# Nanobody edits against a DUF1934 domain-containing protein

The target is a DUF1934 domain-containing protein from an unclassified Candidatus Epulonipiscium.

Target sequence: MDNIKLHIKEIQSYEDFQNETKYTVNAKMGKKDKTVFIRYEHEGIKVNIKVKNEKIEISQEENGISKNILIFIENKPWQYRLYTEVGNIDIKISTQKIEYSYEPLHLYLKYDVLMNEKKISTNEYHYNLDL

Starting nanobody, numbered sequentially along the chain: QVQLVESGGRLVQTGGSLRLSCAASGDTLRVTLYGWFRQAPGKEREFVAAIIARGTATYYADSVAGRFTISRDNAKNTVALQMNSLKPEDTAIYYCAADGLGLFGLFNFYWGQGTQVTVSS

The predicted pose of the binder on its target:
Amino acid sequence: MDNIKLHIKEIQSYEDFQNETKYTVNAKMGKKDKTVFIRYEHEGIKVNIKVKNEKIEISQEENGISKNILIFIENKPWQYRLYTEVGNIDIKISTQKIEYSYEPLHLYLKYDVLMNEKKISTNEYHYNLDL
Amino acid sequence: QVQLVESGGRLVQTGGSLRLSCAASGDTLRVTLYGWFRQAPGKEREFVAAIIARGTATYYADSVAGRFTISRDNAKNTVALQMNSLKPEDTAIYYCAADGLGLFGLFNFYWGQGTQVTVSS
Repeated sequence: MDNIKLHIKEIQSYEDFQNETKYTVNAKMGKKDKTVFIRYEHEGIKVNIKVKNEKIEISQEENGISKNILIFIENKPWQYRLYTEVGNIDIKISTQKIEYSYEPLHLYLKYDVLMNEKKISTNEYHYNLDL
Repeated sequence: QVQLVESGGRLVQTGGSLRLSCAASGDTLRVTLYGWFRQAPGKEREFVAAIIARGTATYYADSVAGRFTISRDNAKNTVALQMNSLKPEDTAIYYCAADGLGLFGLFNFYWGQGTQVTVSS
């Protein structure tokens, strides 16, 4: 596992406005067989990214408890049900585009987020080495 | 931290109308979406309506579409749910919700305490 700095750009596009956020994290990156692992922490949340065979798996951990596993495969939706103290919410991720390279590290994700089958946003994530 | 306080729940007759209000305070600049959910006795809490915090887009569950209207009053930092043509099946505790934007677009809701709506025959 190598220590790296990642520049991360997040874009959330809604029907009539867009948010953009940029930040840098200290991350660890490793490769085992054909699988790449990226791990960092941001605002108290540990993020784990696994890249294999054009599939991206992202999981989060807060206070030692794993939360939410998201699967990104181009043109293949991933649905999960968010169980809250106040009931169920159906969430769907519909991946539009994945761009990935290992050396230099670059990861781009573009996907739609749907709540109860209603499209709420289109999200984009850019991960690049911060030189 | 976002605090949400609902008001306006009461007993109404079938076919009647009722307006719920939700006052938002705290770190509301980070909120991306406000919504209403409801929970009937013995049932799971269900989505009712949502409105984008910094836009005009609205979303409704099929069971309330055309009868309920969600809106915002930017001057008072409030979210309202206008409920028309009420039916006994609308009887529930109604909860205001605010999404504080989780990583990767996963929802991270803050919730109010709820307000009871009862629709009589």

All structures and effects on binding are computed, so they are presumably reasonable estimates, but none is a measurement.

## Trial 1

T56S with F104Y gives a poorer predicted binder, and the starting design remains the incumbent. In CDR2, S56 retains threonine's hydrogen bonds to target D16. In CDR3, F104 lies against target V47, I58, L70, Y125 and Y127, with its backbone hydrogen-bonded to Y111 and Y125. Tyrosine keeps the backbone bonds but packs only against I58 and L70. Its hydroxyl may suit this hydrophobic site poorly, although the edits are not tested separately.

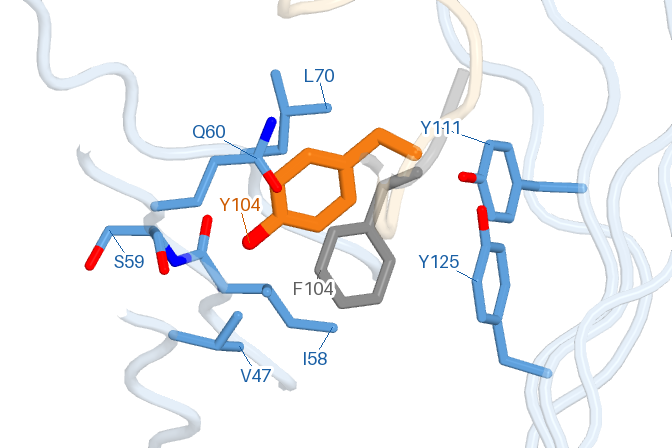
F104Y near target V47, I58, L70, Y111 and Y125, with the old side chain gray, the new one orange and target residues blue. Here and below, any dashes link polar atoms that lie close in one sampled model; the description keeps to bonds found in a majority of the models.

## Trial 2

F104Y and F107L, both in CDR3, come out behind the incumbent in the prediction. Y104 again keeps its backbone bonds, this time losing target L70 and Y127. The binder's F107 rests on target I91, V113 and M115, whereas leucine meets L70 and L82. New contacts elsewhere, including a salt bridge from binder R30 to target E43, apparently do not compensate.

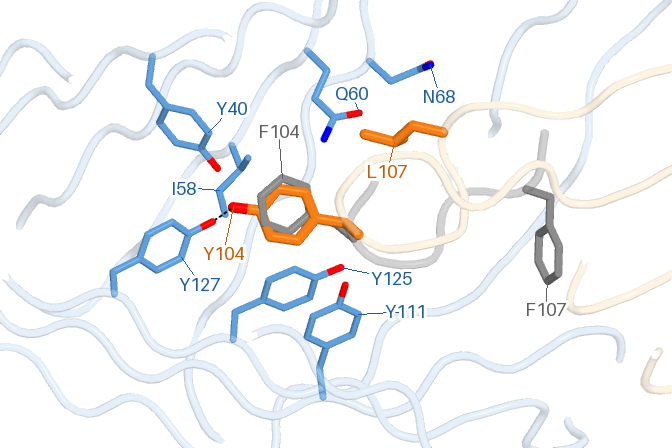
F104Y and F107L, drawn with target Y40, I58, Q60, Y111, Y125 and Y127.

## Trial 3

L101G with L103R leaves computed binding about level, and the incumbent stays. The binder's L101 only brushes target Q12 and Y14, so glycine gives up little. Arginine trades L103's packing against target I45 and Q60 for faint contacts, while binder F104 gains Q60. Neither CDR3 leucine appears essential here.

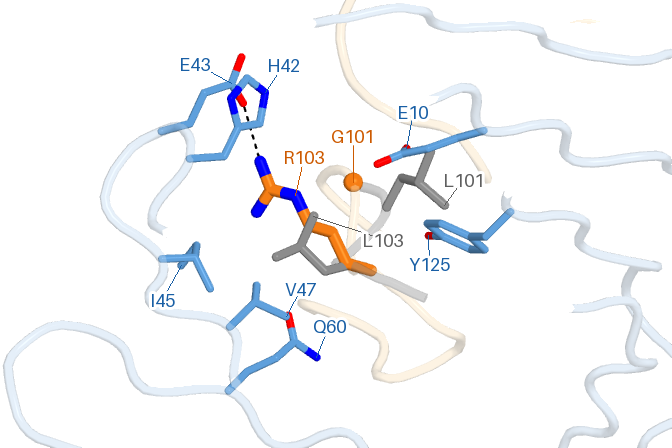
L103R and L101G beside target E10, H42, E43, I45 and Q60.

## Trial 4

The CDR2 edits G55M and T56A are predicted to be very damaging. In the incumbent, G55 grazes target D16, and T56 hydrogen-bonds to it through backbone and side chain. Alanine lacks the hydroxyl, and methionine may restrict a turn that needs glycine's flexibility. The variant cannot be placed reliably on the target, so both explanations are tentative.

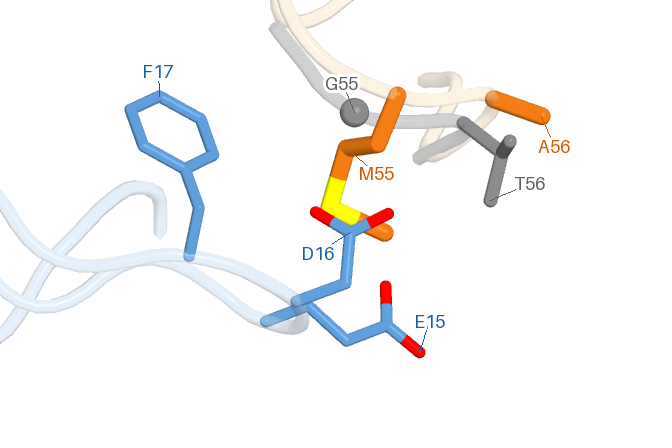
G55M and T56A laid onto the earlier design's pose, near target E15, D16 and F17.

## Trial 5

Computed binding goes down with I52Y and G105M. The binder's I52, in CDR2, leans on target Y14, while G105, in CDR3, lies close to target Y111, V113, N123 and Y125. Both replacements add bulk and could cause crowding, but the predicted arrangement is too uncertain to show this.

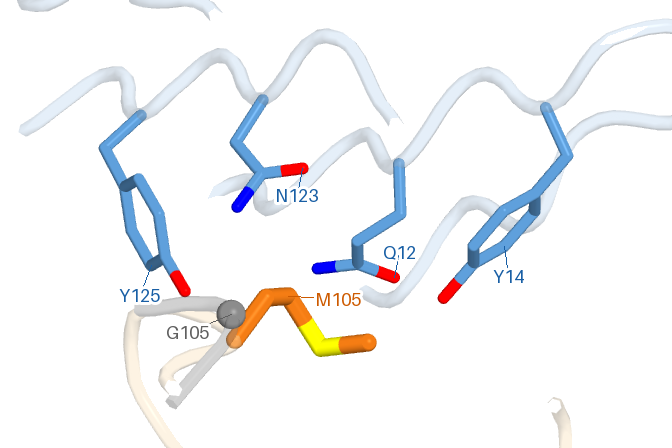
G105M with target Q12, Y14, N123 and Y125.

## Trial 6

R30F combined with F104Y is strongly disfavored by the calculation. The CDR1 edit removes a positive charge that is only marginally in contact with target E43. No dependable binding geometry emerges. F104Y has now fallen behind with three different partners, which suggests that this site prefers a ring without a hydroxyl.

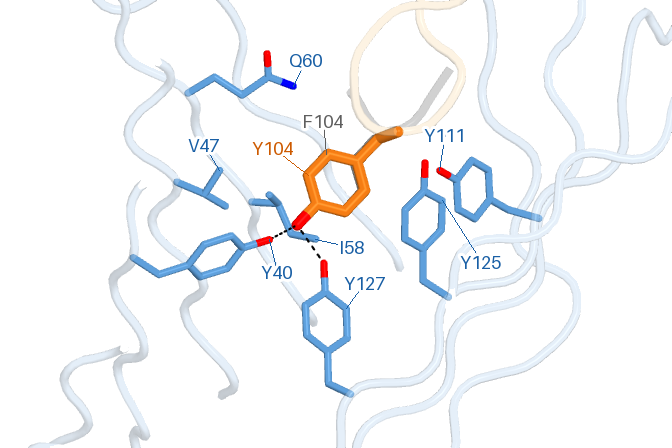
F104Y among target Y40, V47, I58, Q60, Y111, Y125 and Y127.

## Trial 7

T32V with L103N yields a better predicted binder, which becomes the incumbent. In CDR1, T32 hardly reaches target Y14, whereas valine, similar in shape but nonpolar, packs against Y14 and F17. In CDR3, N103 replaces leucine's packing with a hydrogen bond to target Q60, a natural pairing of amides. Binder L101 also settles against target Q12 and binder F104 against Q60, although binder T56 loses its side-chain bond to target D16. Either edit, or both, could account for the gain.

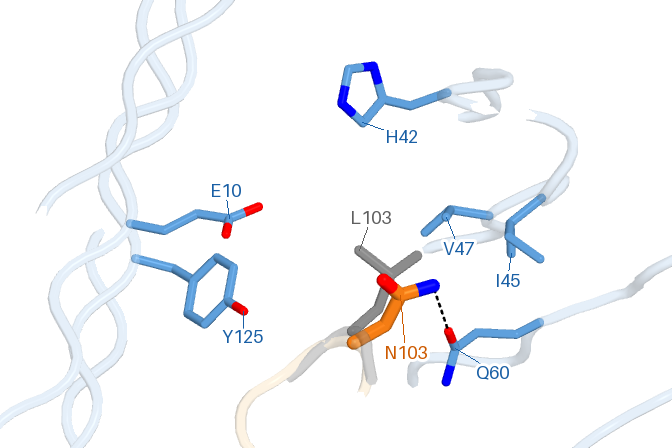
L103N near target H42, I45, V47 and Q60.

## Trial 8

With G55S and L101P, the design falls far behind the new incumbent in the prediction. S55 adds a hydrogen bond to target D16 and packing against F17, but P101 abandons target Q12 and only skims N19. Binder V32 loses target F17, and binder N103 loses its bond to target Q60. Proline may distort CDR3, and serine may compete with V32 for F17.

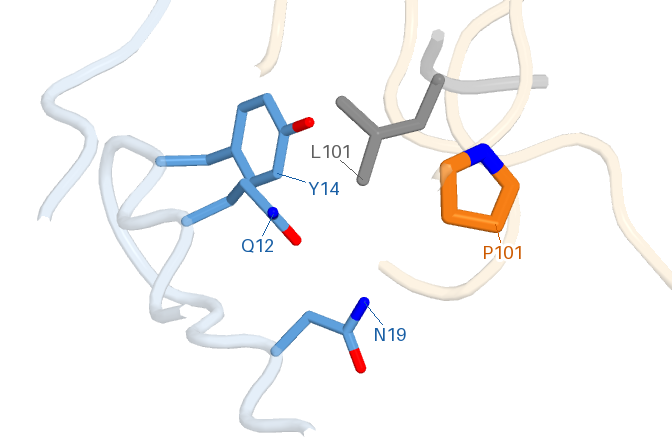
L101P alongside target Q12, Y14 and N19.

## Trial 9

A50R and G105H make a much poorer predicted binder. The binder's A50, in CDR2, is in light contact with target M115, a nonpolar neighbor for a long, charged arginine. Histidine puts a ring where G105 approaches target Y111, V113, S121, N123 and Y125. Crowding is plausible at either site, but the complex is not modelled with confidence.

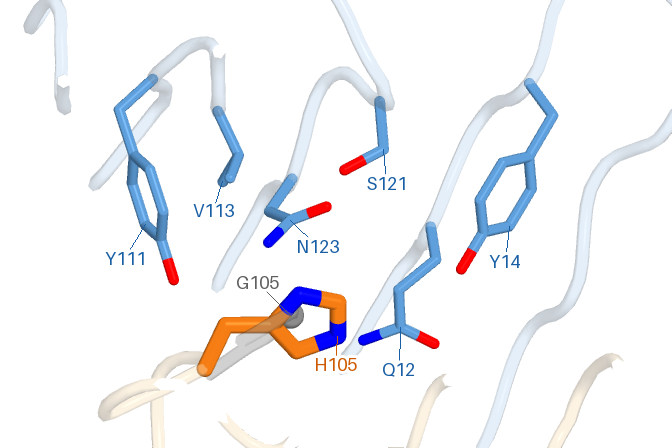
G105H with target Y111, V113, S121 and N123.

## Trial 10

Computed binding drops sharply with N103Y and F109V, both in CDR3. Tyrosine replaces the compact amide bonded to target Q60, and valine shortens the side chain that covers target I89. Either could cost a useful contact, though the variant's position on the target remains unresolved.

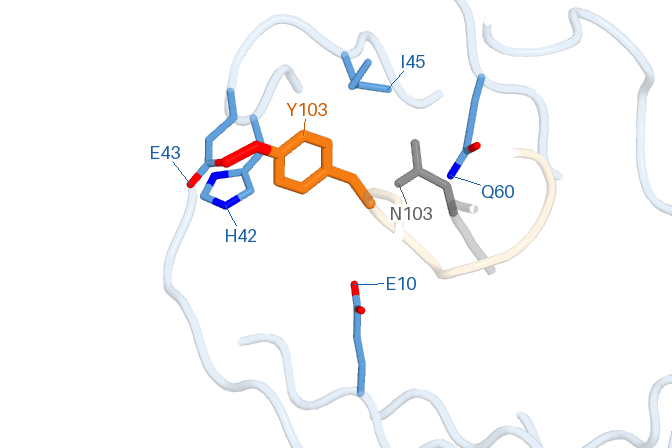
N103Y beside target E10, H42, E43, I45 and Q60.

## Trial 11

The calculation heavily disfavors G105W with F109V. V109 has no lasting contact with the target, and binder F107 takes over target I89 while releasing I120. Despite its size, W105 only grazes target L82 and Y111, and binder F104 loses target Q60. CDR3 seems to rearrange without profiting from the new ring. Every enlargement of G105 has fallen behind, always alongside another edit.

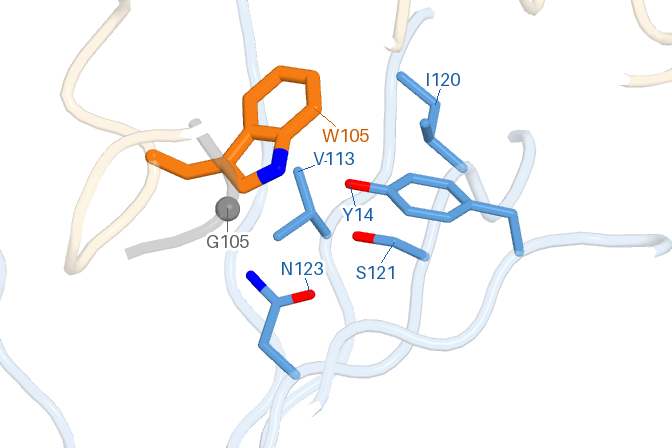
G105W near target Y14, V113, I120, S121 and N123.

## Trial 12

L101I and L106W are predicted to be highly damaging. In CDR3, I101 exchanges packing against target Q12 for glancing contacts with E10, N19 and T21. W106 gives up leucine's hold on target L70 and scarcely reaches L82. Binder F104 also loses target L70, and binder F107 loses target V113. These losses suggest that side-chain shape matters here as well as hydrophobicity.

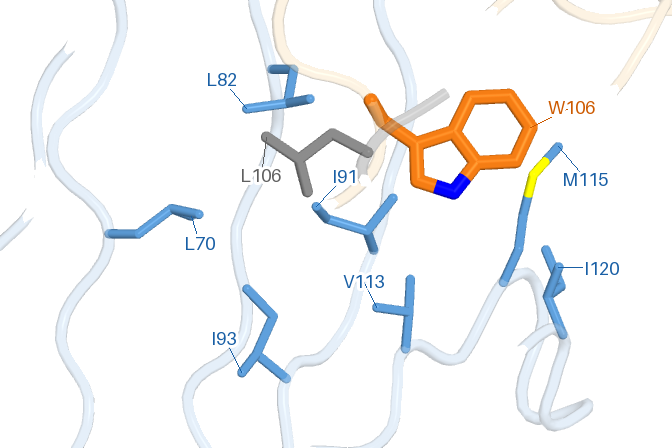
L106W with target L70, L82, I91, I93 and V113.

## Trial 13

L33H with F104M comes out far behind in the prediction. Histidine makes a CDR1 position more polar where it lightly meets target M115 and I120. Methionine is hydrophobic but lacks the flat, rigid ring that F104 sets against target V47, I58, Q60, L70 and Y125. Without a trustworthy model of the complex, the cause stays open.

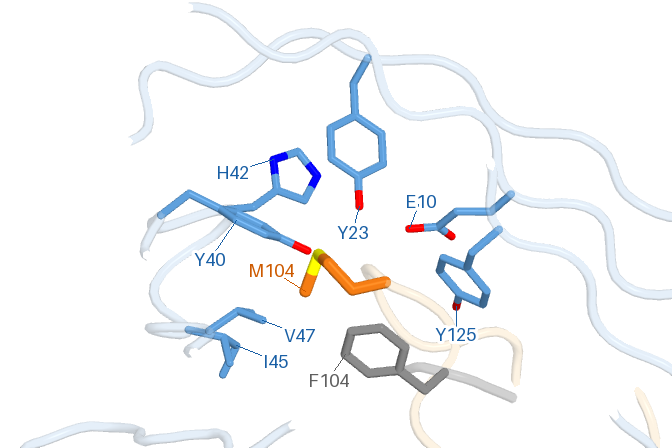
F104M laid onto the earlier design's pose, with target Y40, H42, I45, V47 and Y125.

## Trial 14

G100L and F107P are predicted to be advantageous, and this variant becomes the incumbent. Position 100, in CDR3, makes no persistent target contact as either glycine or leucine. P107 keeps target L82 and I91 but gives up F107's contacts with V113, M115 and I120, while binder L106 gains target I91. The contacts alone do not explain the improvement. Removing a glycine and adding a proline may stiffen the loop in a suitable shape.

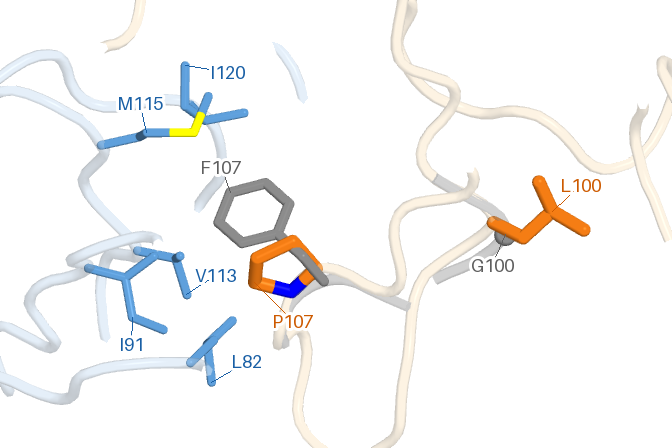
F107P and G100L, drawn with target L82, I91, V113, M115 and I120.

## Trial 15

Computed binding falls steeply with N103G and F104K, so the incumbent is retained. G103 loses the side-chain bond to target Q60. K104 leaves phenylalanine's hydrophobic site, forming a salt bridge with target E10, a hydrogen bond to Y23, a backbone bond to Q60 and packing against H42 and I45. Binder G105 inherits the backbone bonds to target Y111 and Y125, while binder L101 and P107 lose target Q12 and L82, respectively. The new polar contacts apparently cannot make up for the displaced loop and missing ring.

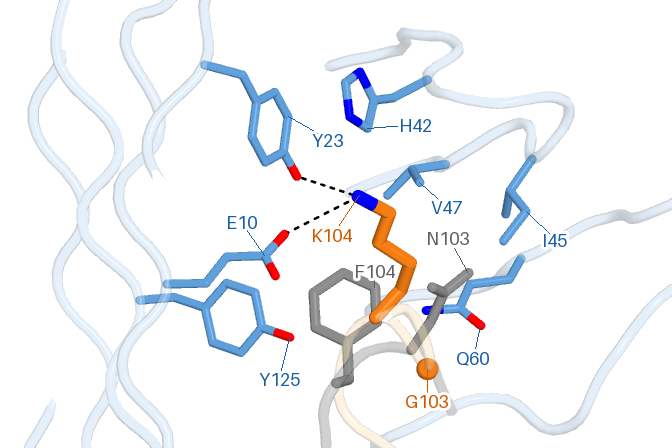
F104K and N103G near target E10, Y23, H42, I45 and Q60.

## The best design and what the predictions favor

The best design comes from trial 14 and carries T32V, G100L, L103N and F107P. It is a far better predicted binder than the start, with moderate confidence in the modelled interface.

Final sequence: QVQLVESGGRLVQTGGSLRLSCAASGDTLRVVLYGWFRQAPGKEREFVAAIIARGTATYYADSVAGRFTISRDNAKNTVALQMNSLKPEDTAIYYCAADLLGNFGLPNFYWGQGTQVTVSS

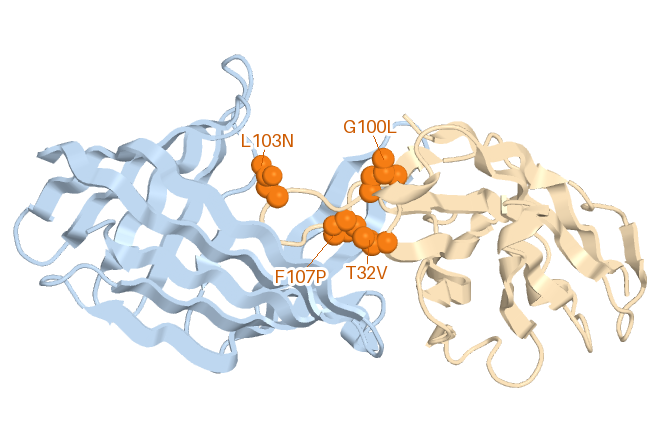
The final complex, with the target pale blue, the binder pale orange and side chains that differ from the start as orange spheres.

The predictions favor a CDR3 that presents hydrophobic side chains to the target's strands. Phenylalanine at binder 104 appears central, packing against target V47, I58, Q60, L70 and Y125 while its backbone bonds to Y111 and Y125. Around it, the favored binder residues are a small amide at 103 for target Q60, glycine at 105, leucine at 106 for L70 and I91, proline at 107 for L82 and I91, and phenylalanine at 109 for I89 and M115. Binder L101 meets target Q12, while L100 may act through loop shape.

In CDR1 and CDR2, nonpolar V32 and I52 cover target Y14, with I52 also reaching F17. Binder T56, beside the flexible G55, hydrogen-bonds to target D16, its side-chain bond being present again in the final model. Unedited framework residues extend the interface: F37, F47 and W111 pack against the patch of target V86, I89 and M115, and E44 and D62 form salt bridges with target R81 and K118, respectively.

The predictions argue against replacing binder F104, G55 or G105, shrinking F109, putting large aromatics at 103 or 106, or placing proline or isoleucine at 101. Because every trial pairs its edits, these single-position preferences are inferences. New polar contacts do not appear to repay the loss of the hydrophobic packing around CDR3.